The target is a bacterial protein containing a DUF4065 domain. The site is a largely helical surface, with aromatic and aliphatic side chains flanked by charged ones and a short strand along one edge. The binder is a 64-residue miniprotein. Nothing here was measured at the bench: the structures and all effects on binding are computed.

Target sequence: MSTAVPPSTIKISGPLTRGDLLLLLYWFSDTNRVPEVVGIQGLSRLTRLSLILGDELGLRRTIDPFFEYHRTPAGGIASADVWSELLALRAYQVLKPLPSDEPMPPEEIEERRYLLEHHIPAHERSHYPLPTYFERDVLTNKGTFFAAKREDQTIQRWIAVFKTTPELNQLPLSDLTARALPLLGAHAAR

Starting binder: FEITIEQLVKIYKFLKDEDAFDDDDDDDEDDKEVKELLEHIGFGELLNLFKENHPVIQDELRKQ

Computed backbone of the complex, before any changes:
Amino acid sequence: MSTAVPPSTIKISGPLTRGDLLLLLYWFSDTNRVPEVVGIQGLSRLTRLSLILGDELGLRRTIDPFFEYHRTPAGGIASADVWSELLALRAYQVLKPLPSDEPMPPEEIEERRYLLEHHIPAHERSHYPLPTYFERDVLTNKGTFFAAKREDQTIQRWIAVFKTTPELNQLPLSDLTARALPLLGAHAAR
Amino acid sequence: FEITIEQLVKIYKFLKDEDAFDDDDDDDEDDKEVKELLEHIGFGELLNLFKENHPVIQDELRKQ
């Protein structure tokens, strides 16, 4: 642990990170931008939103590291990186899940199982939950503090793109998948 | 702008507290210091710092 010399100070740089992208997706997720109701239901939806808006903003090329995405055998889109970042946002109580008795949809289950089998080491799998219910994550008071501050630091062109989040978040998952699939692999049409 | 590892650990402890942003402003000097630092640091950067410094943070927590 202490065999390496730790740095005495850490320089704060301030650039947008992939965690900030998720924070802003949650902040813009409701049409009315009411903090107590802004939220995204499920990892599969969050994954597709992060890919769509991350691509639109050019962040897949400028944030290092950005999220890695995979096409699943069932035709879905999954990312262990997005799942890990979501869990971090929950762990620091930036997000909280609202209670739900809605069963988790098959797509959500399939994508999480795919990640557990192929992209998450066996010794880490206990850290990645398979909940029974389809939870919606919402911003906490702590989350709104950081999100509002981050919005103030974000350039106006990016704000315009983030403002499309509510319309995207209202689409069926199948429509989000259709929009996101062409973006896998970062292929530009000629 | 720079922070020390001790300051990063204070921020970590503050953010793990479920009541960190309650309206009680009678916080001790450490909480006041953290709130001032948070005016300059975005959450995404904090997450990266926590990941990058996880072993050092855990060592410092064990000393306390």
């Amino acid at each position: 642990m202490s065999t390496a010399v730790p740095p005495s100070t850490i320089k704060i740089s301030g650039p947008l990170t992939r965690g900030d992208l998720l924070l802003l997706l949650y902040w813009f997720s409701d049409t009315n931008r009411v903090p107590e109701v802004v939220g995204i239901q499920g990892l599969s939806r969050l994954t597709r939103l992060s890919l769509i808006l991350g691509d639109e903003l050019g962040l897949r090329r400028t944030i290092d590291p950005f999220f890695e995405y995979h096409r699943t055998p069932a035709g879905g889109i999954a990312s262990a990186d997005v799942w890990s970042e979501l869990l971090a946002l929950r762990a620091y109580q930036v997000l909280k899940p609202l209670p739900s008795d809605e069963p988790m949809p098959p797509e959500e289950i399939e994508e999480r199982r795919y990640l557990l089998e192929h992209h998450i080491p066996a010794h880490e799998r206990s850290h990645y939950p398979l909940p029974t219910y389809f939870e919606r994550d919402v911003l906490t008071n702590k989350g709104t503090f950081f999100a509002a501050k981050r919005e103030d630091q974000t350039i106006q062109r990016w704000i315009a793109v983030f403002k499309t989040t509510p319309e995207l978040n209202q689409l069926p998952l199948s429509d989000l998948t259709a929009r996101a699939l062409p973006l896998l692999g970062a292929h530009a049409a000629r | 702008f720079e922070i020390t590892i001790e300051q990063l650990v204070k921020i970590y402890k503050f953010l793990k507290d479920e009541d960190a942003f309650d309206d009680d402003d009678d916080d001790d000097e450490d909480d006041k210091e953290v709130k001032e630092l948070l005016e300059h640091i975005g959450f995404g950067e904090l997450l990266n710092l926590f990941k990058e410094n996880h072993p050092v943070i855990q060592d410092e927590l064990r000393k306390q």

At the outset, the binder's N-terminal strand pairs with the target around I10 and I12. Its first helix lies against target Y92, K142 and F146, its second against F145 and K149, and its third runs past E85, A88 and Y92.

## Round 1: the strand edge

L49R — predicted call: no difference. L49, in the binder's third helix, packs against target I10, and arginine keeps that contact while also reaching I12. Its aliphatic stem can probably stand in for leucine. The starting design remains the current lead.

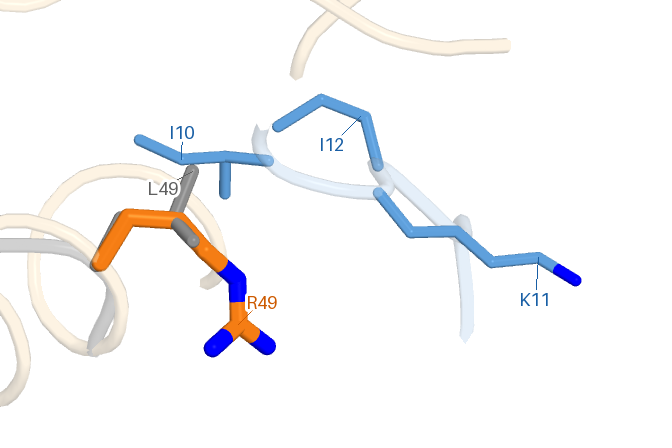
L49R beside target I10, K11 and I12, with the old side chain gray, the new one orange and the target's residues blue. Only one of the repeated predictions is pictured each time, with dashes for its possible hydrogen bonds; the description keeps to bonds found in a majority of the models.

## Round 2: an acidic loop residue

What E18D does to predicted binding is leave it about as is. This binder loop glutamate rests on target Q93 and makes a backbone hydrogen bond to it. The shorter aspartate gives up the packing but still hydrogen-bonds to Q93. It is not kept.

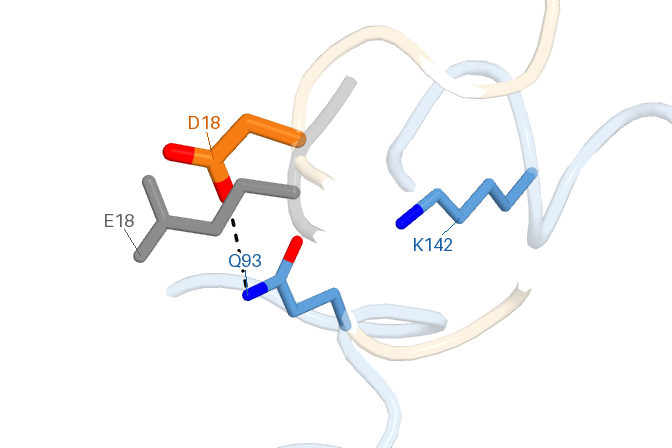
E18D with target Q93 and K142.

## Round 3: the N-terminus

The F1M substitution spares modelled affinity for the target. Binder F1 packs on target I12 and pairs with it backbone to backbone. The variant cannot be placed reliably, so the methionine's contacts are unknown, and the current lead stands.

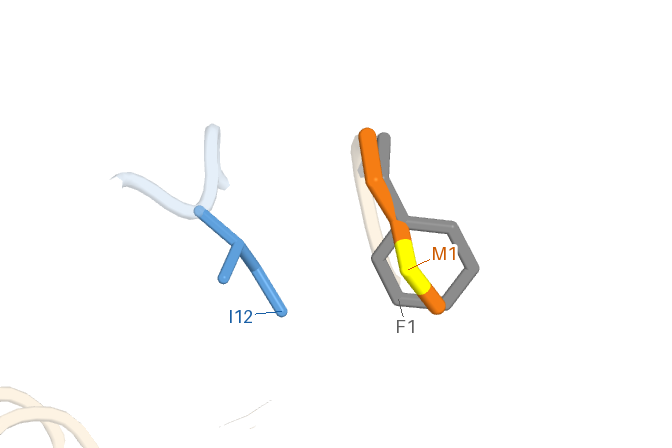
F1M with target I12.

## Round 4: near the C-terminus

R62E — computed call: no real difference. R62, late in the binder's third helix, has no stable contact with the target, which may be why reversing its charge matters little. The variant's pose is uncertain, and the substitution is dropped.

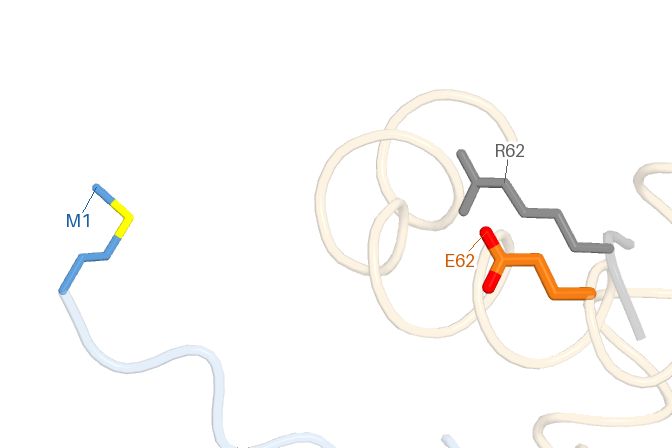
R62E with the target's M1.

## Round 5: a loop aromatic

What F21Y is expected to do to binding is leave it much the same. Binder F21 lies against target K142 and F145. Tyrosine adds a hydroxyl to the ring, but the pose is too uncertain to say where it goes. We keep phenylalanine.

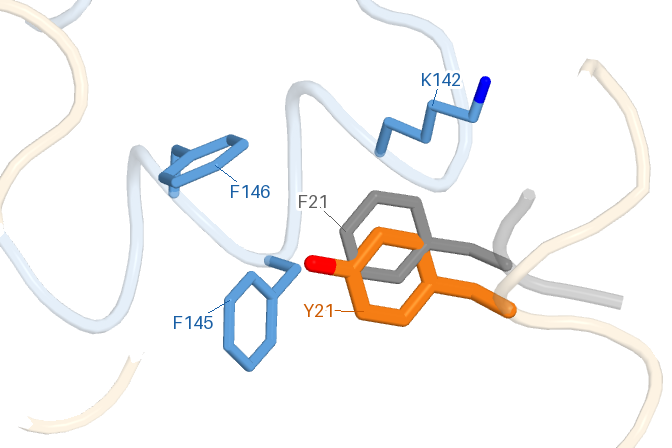
F21Y with target K142, F145 and F146.

## Round 6: the first helix

The L15M substitution boosts predicted affinity. Binder L15 packs on target K142 and F146, with a backbone hydrogen bond to K142. Methionine keeps all this and also reaches target Y92, so a longer, flexible chain seems to bridge the site better. The backbone of neighboring binder F14 now bonds to K142 too, although binder F43 loses touch with Y92. This becomes the current lead.

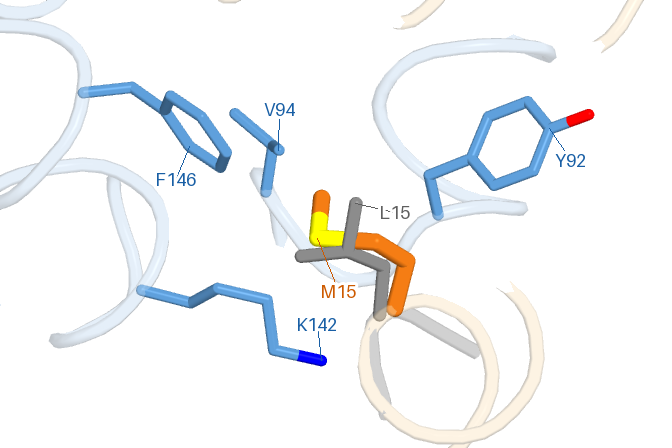
L15M with target Y92, V94, K142 and F146, the old binder laid onto the new pose.

## Round 7: strand and third helix

T4A with E45K — predicted call: worse. Neither binder residue holds a steady contact in the current lead. Afterwards A4 grazes target S8 and T9, and K45 packs on I12, while the bond from binder F14 to target K142 disappears. We cannot assign the loss to either substitution, and both are dropped.

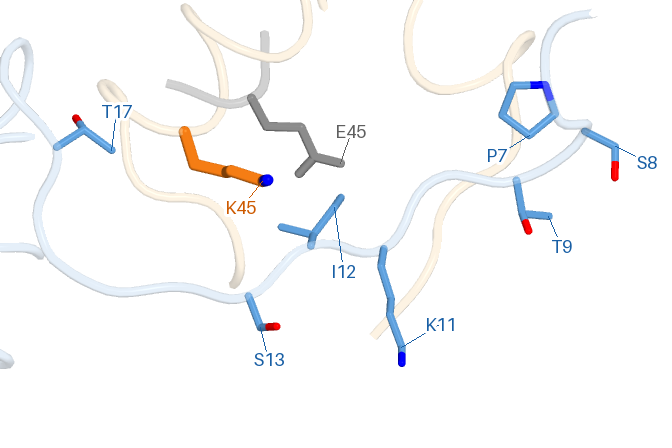
E45K with nearby target residues, including K11, I12, S13 and T17.

## Round 8: facing the tyrosine

What F50L does to modelled binding is strengthen it. Both side chains pack from the binder's third helix onto target Y92. Leucine may fit more comfortably there, though the contacts themselves do not explain the gain. L50 is carried forward.

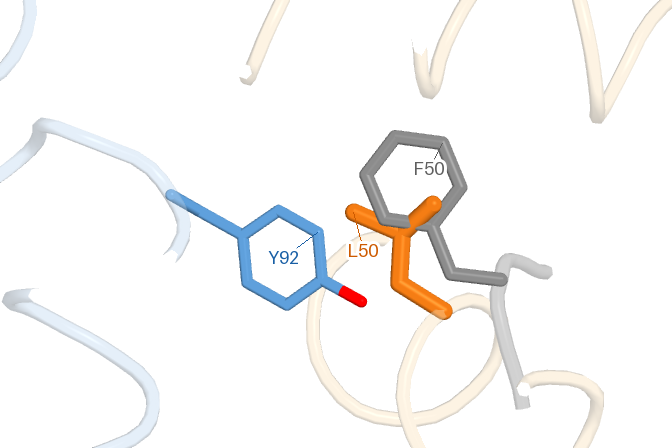
F50L with target Y92.

## Round 9: the N-terminus again

The F1M substitution, tried on the updated binder, spares predicted affinity. Here neither phenylalanine nor methionine engages the target consistently, which fits the lack of effect. The current lead is unchanged.

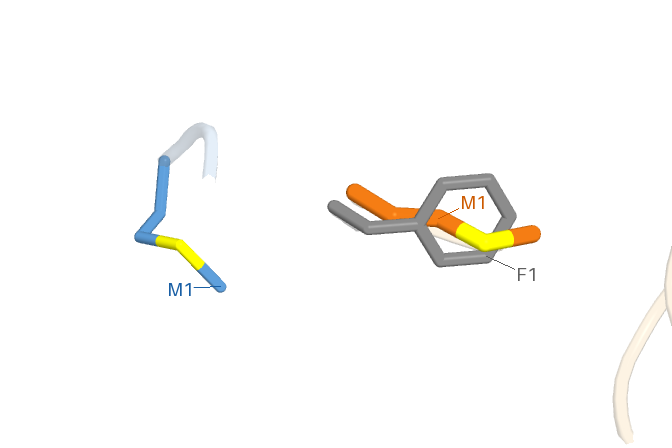
F1M at the binder's N-terminus, with the target's own M1.

## Round 10: a third-helix charge

K51D — predicted call: far worse. Binder K51 forms a salt bridge with target E85, despite sitting near the positive R18. Aspartate makes no lasting contact. Most likely it both forfeits the bridge and brings a negative charge toward E85. The lysine stays.

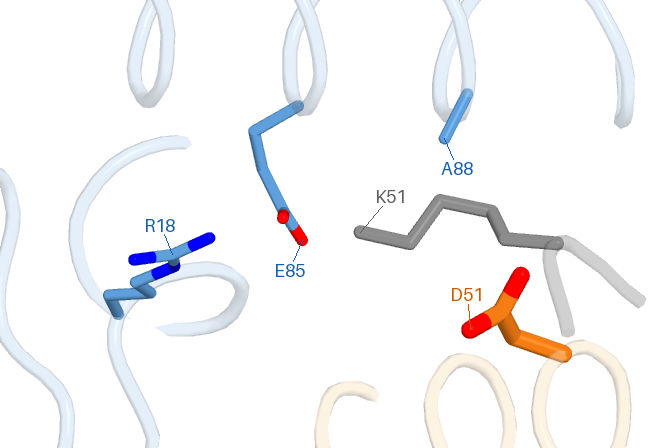
K51D with target R18, E85 and A88.

## Round 11: terminus and loop

What F1M and F21L together do to computed binding is strengthen it. Binder position 1 stays free of steady contacts, while L21 packs on target K142 and F145 just as F21 did. Since F1M alone made no difference on this same background, F21L is the likelier cause, though the unchanged contacts offer no reason. Both enter the current lead.

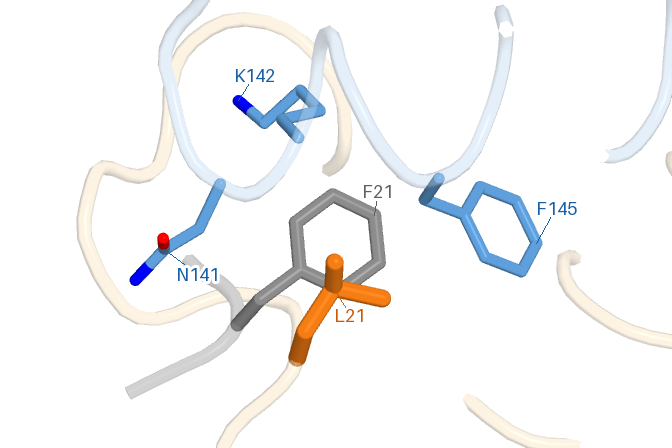
F21L with target N141, K142 and F145.

## Round 12: the hydrophobic pocket

The F43W substitution compromises predicted affinity. F43, in the binder's third helix, sits among target G19, L23, L89, V94 and F146. Tryptophan picks up A88 and Y92 but loses L23, and the binder shifts. Binder E39 loses its salt bridge to target K149, and K16 its backbone bond to Q93. In this background the larger ring seems to fit only at a cost elsewhere, and it is not kept.

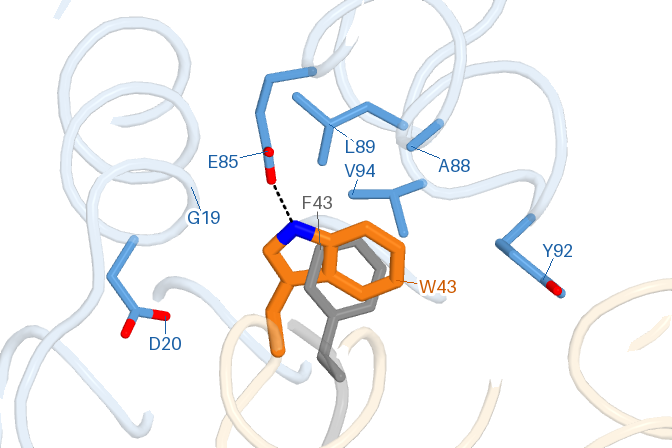
F43W with target G19, D20, E85, A88, L89, Y92 and V94.

## Round 13: back to the first helix

M15L — modelled call: worse. Leucine touches target Y92 and F146 and retains its backbone bond to K142, but no longer packs on that lysine. Binder F14 also loses its bond to K142. As in round 6, methionine appears better able to span Y92 and K142 at once, so it stays.

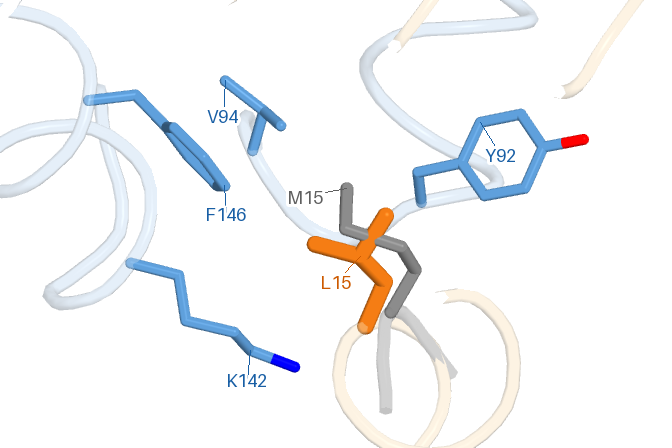
M15L with target Y92, V94, K142 and F146.

## Round 14: a loop aspartate

What D22F does to predicted binding is strengthen it. Binder D22 has no settled contact, whereas phenylalanine packs on target K142, F145 and F146. An aromatic ring plausibly suits this patch of rings and lysine methylenes. Binder L21 gives up K142 and F145 and moves to target N141, while the backbone of binder A20 bonds to K142. F22 joins the current lead.

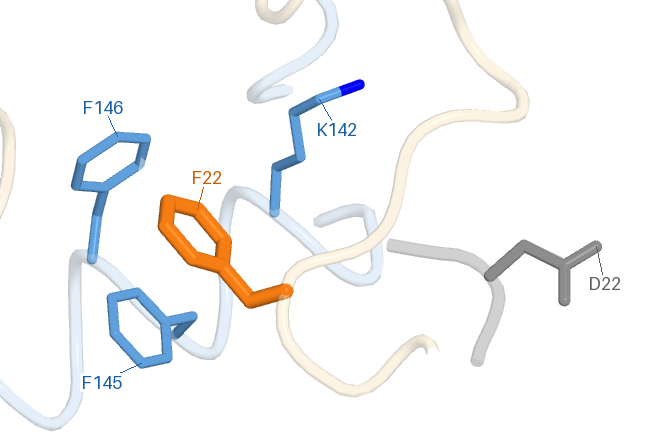
D22F with target K142, F145 and F146, the old binder laid onto the new pose.

## Round 15: a third-helix leucine

The L47S substitution compromises expected affinity. Binder L47 lightly brushes target G19, E85, A88, L89 and Y92, while serine only just reaches E85. Binder F43 also loses contact with target G19. Even loosely packed, leucine probably provides nonpolar cover that a small polar residue cannot. We retain it.

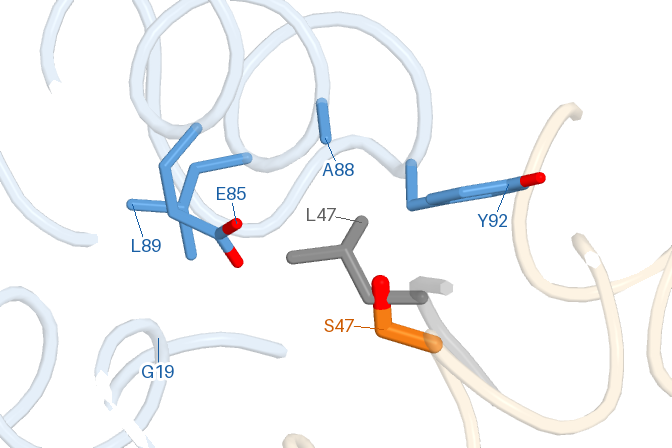
L47S with target G19, E85, A88, L89 and Y92.

## Round 16: the pocket again

F43W — predicted call: better. This time tryptophan keeps all of phenylalanine's partners, including target L23, and adds Y92. Binder L38 regains target F146 as F22 lets go of it. The only sequence difference from round 12 is D22F, so F22 may favor a pose that accommodates the larger ring. W43 is carried forward.

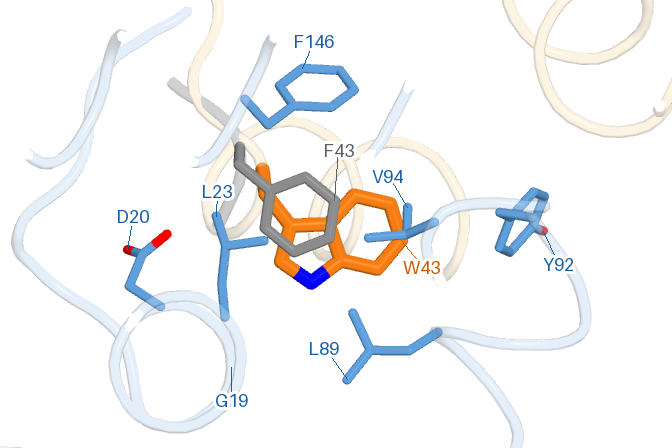
F43W with target G19, D20, L23, L89, Y92, V94 and F146, the old binder laid onto the new pose.

## Round 17: back to the loop

What L21H does to computed binding is leave it essentially as is. Leucine and histidine both rest against target N141, a polar neighbor that seems to accept either. The current lead keeps leucine.

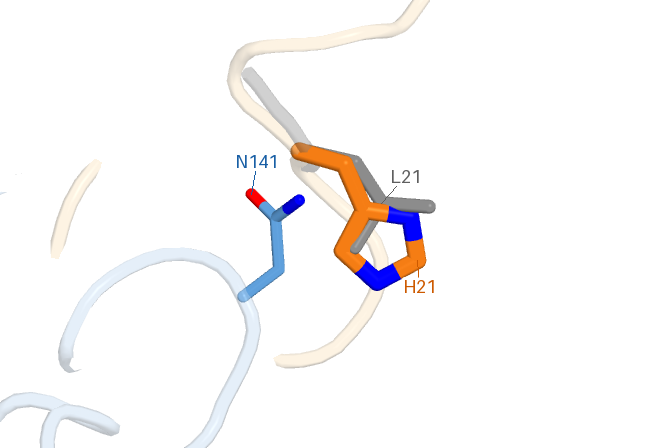
L21H with target N141.

## Round 18: strand and first helix

The I3V and Y12I substitutions together compromise predicted affinity. Binder I3 skims target S8 and I10, and the shorter valine loses steady contact. Isoleucine at binder position 12 still packs on target Y92, but nearby binder K16 loses its hydrogen bonds to target A91 and Q93. Either substitution could be responsible, and neither is kept.

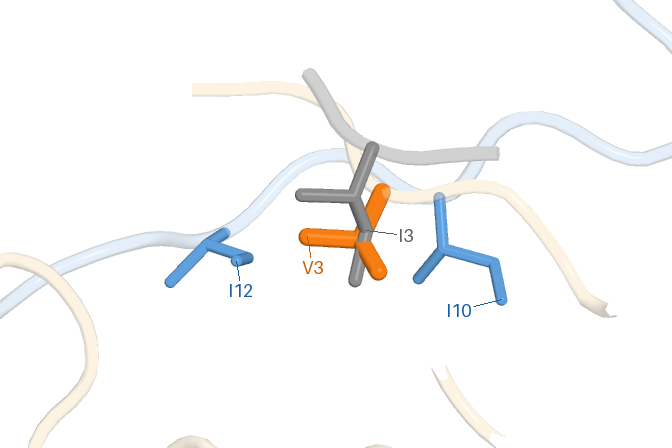
I3V with target I10 and I12.

## The final design

The best design is the one from round 16, carrying F1M, L15M, F21L, D22F, F43W and F50L. It is predicted to bind far better than the start, and its interface is modelled with confidence.

Final binder: MEITIEQLVKIYKFMKDEDALFDDDDDDEDDKEVKELLEHIGWGELLNLLKENHPVIQDELRKQ

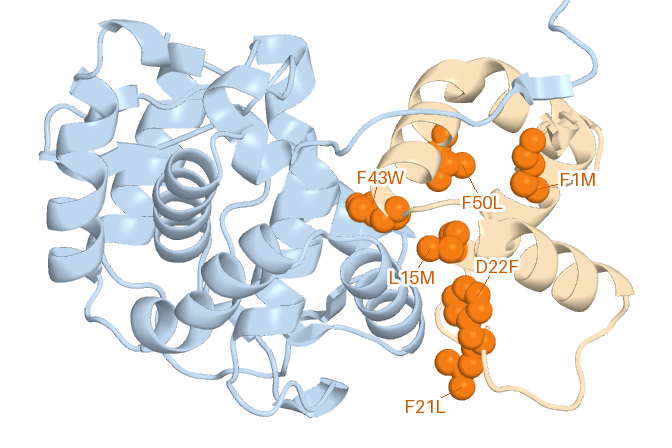
The final complex, with the target pale blue, the binder pale orange and the side chains that differ from the start as orange spheres.

## What this target wants

The predictions favor nonpolar coverage of the target's aromatic surfaces. Methionine at binder position 15 spans target Y92, K142 and F146, and phenylalanine at 22 covers K142 and F145. Position 43 fills the pocket around target L23, L89 and V94, where tryptophan beats phenylalanine only with F22 present. Leucines at binder 47 and 50 suit the region around target Y92.

Around this core, the models favor lysine at binder 51, opposite target E85. They also place hydrogen bonds from the binder's backbone at 14, 15, 17 and 20 to target K142, and from binder K16 to target A91 and Q93. Binder positions 1, 18, 49 and 62 tolerate the substitutions tried, and 21 takes leucine or histidine once F22 is in place.

The predictions argue against aspartate at binder 51, serine at 47, a return to leucine at 15, and the pairs T4A with E45K and I3V with Y12I.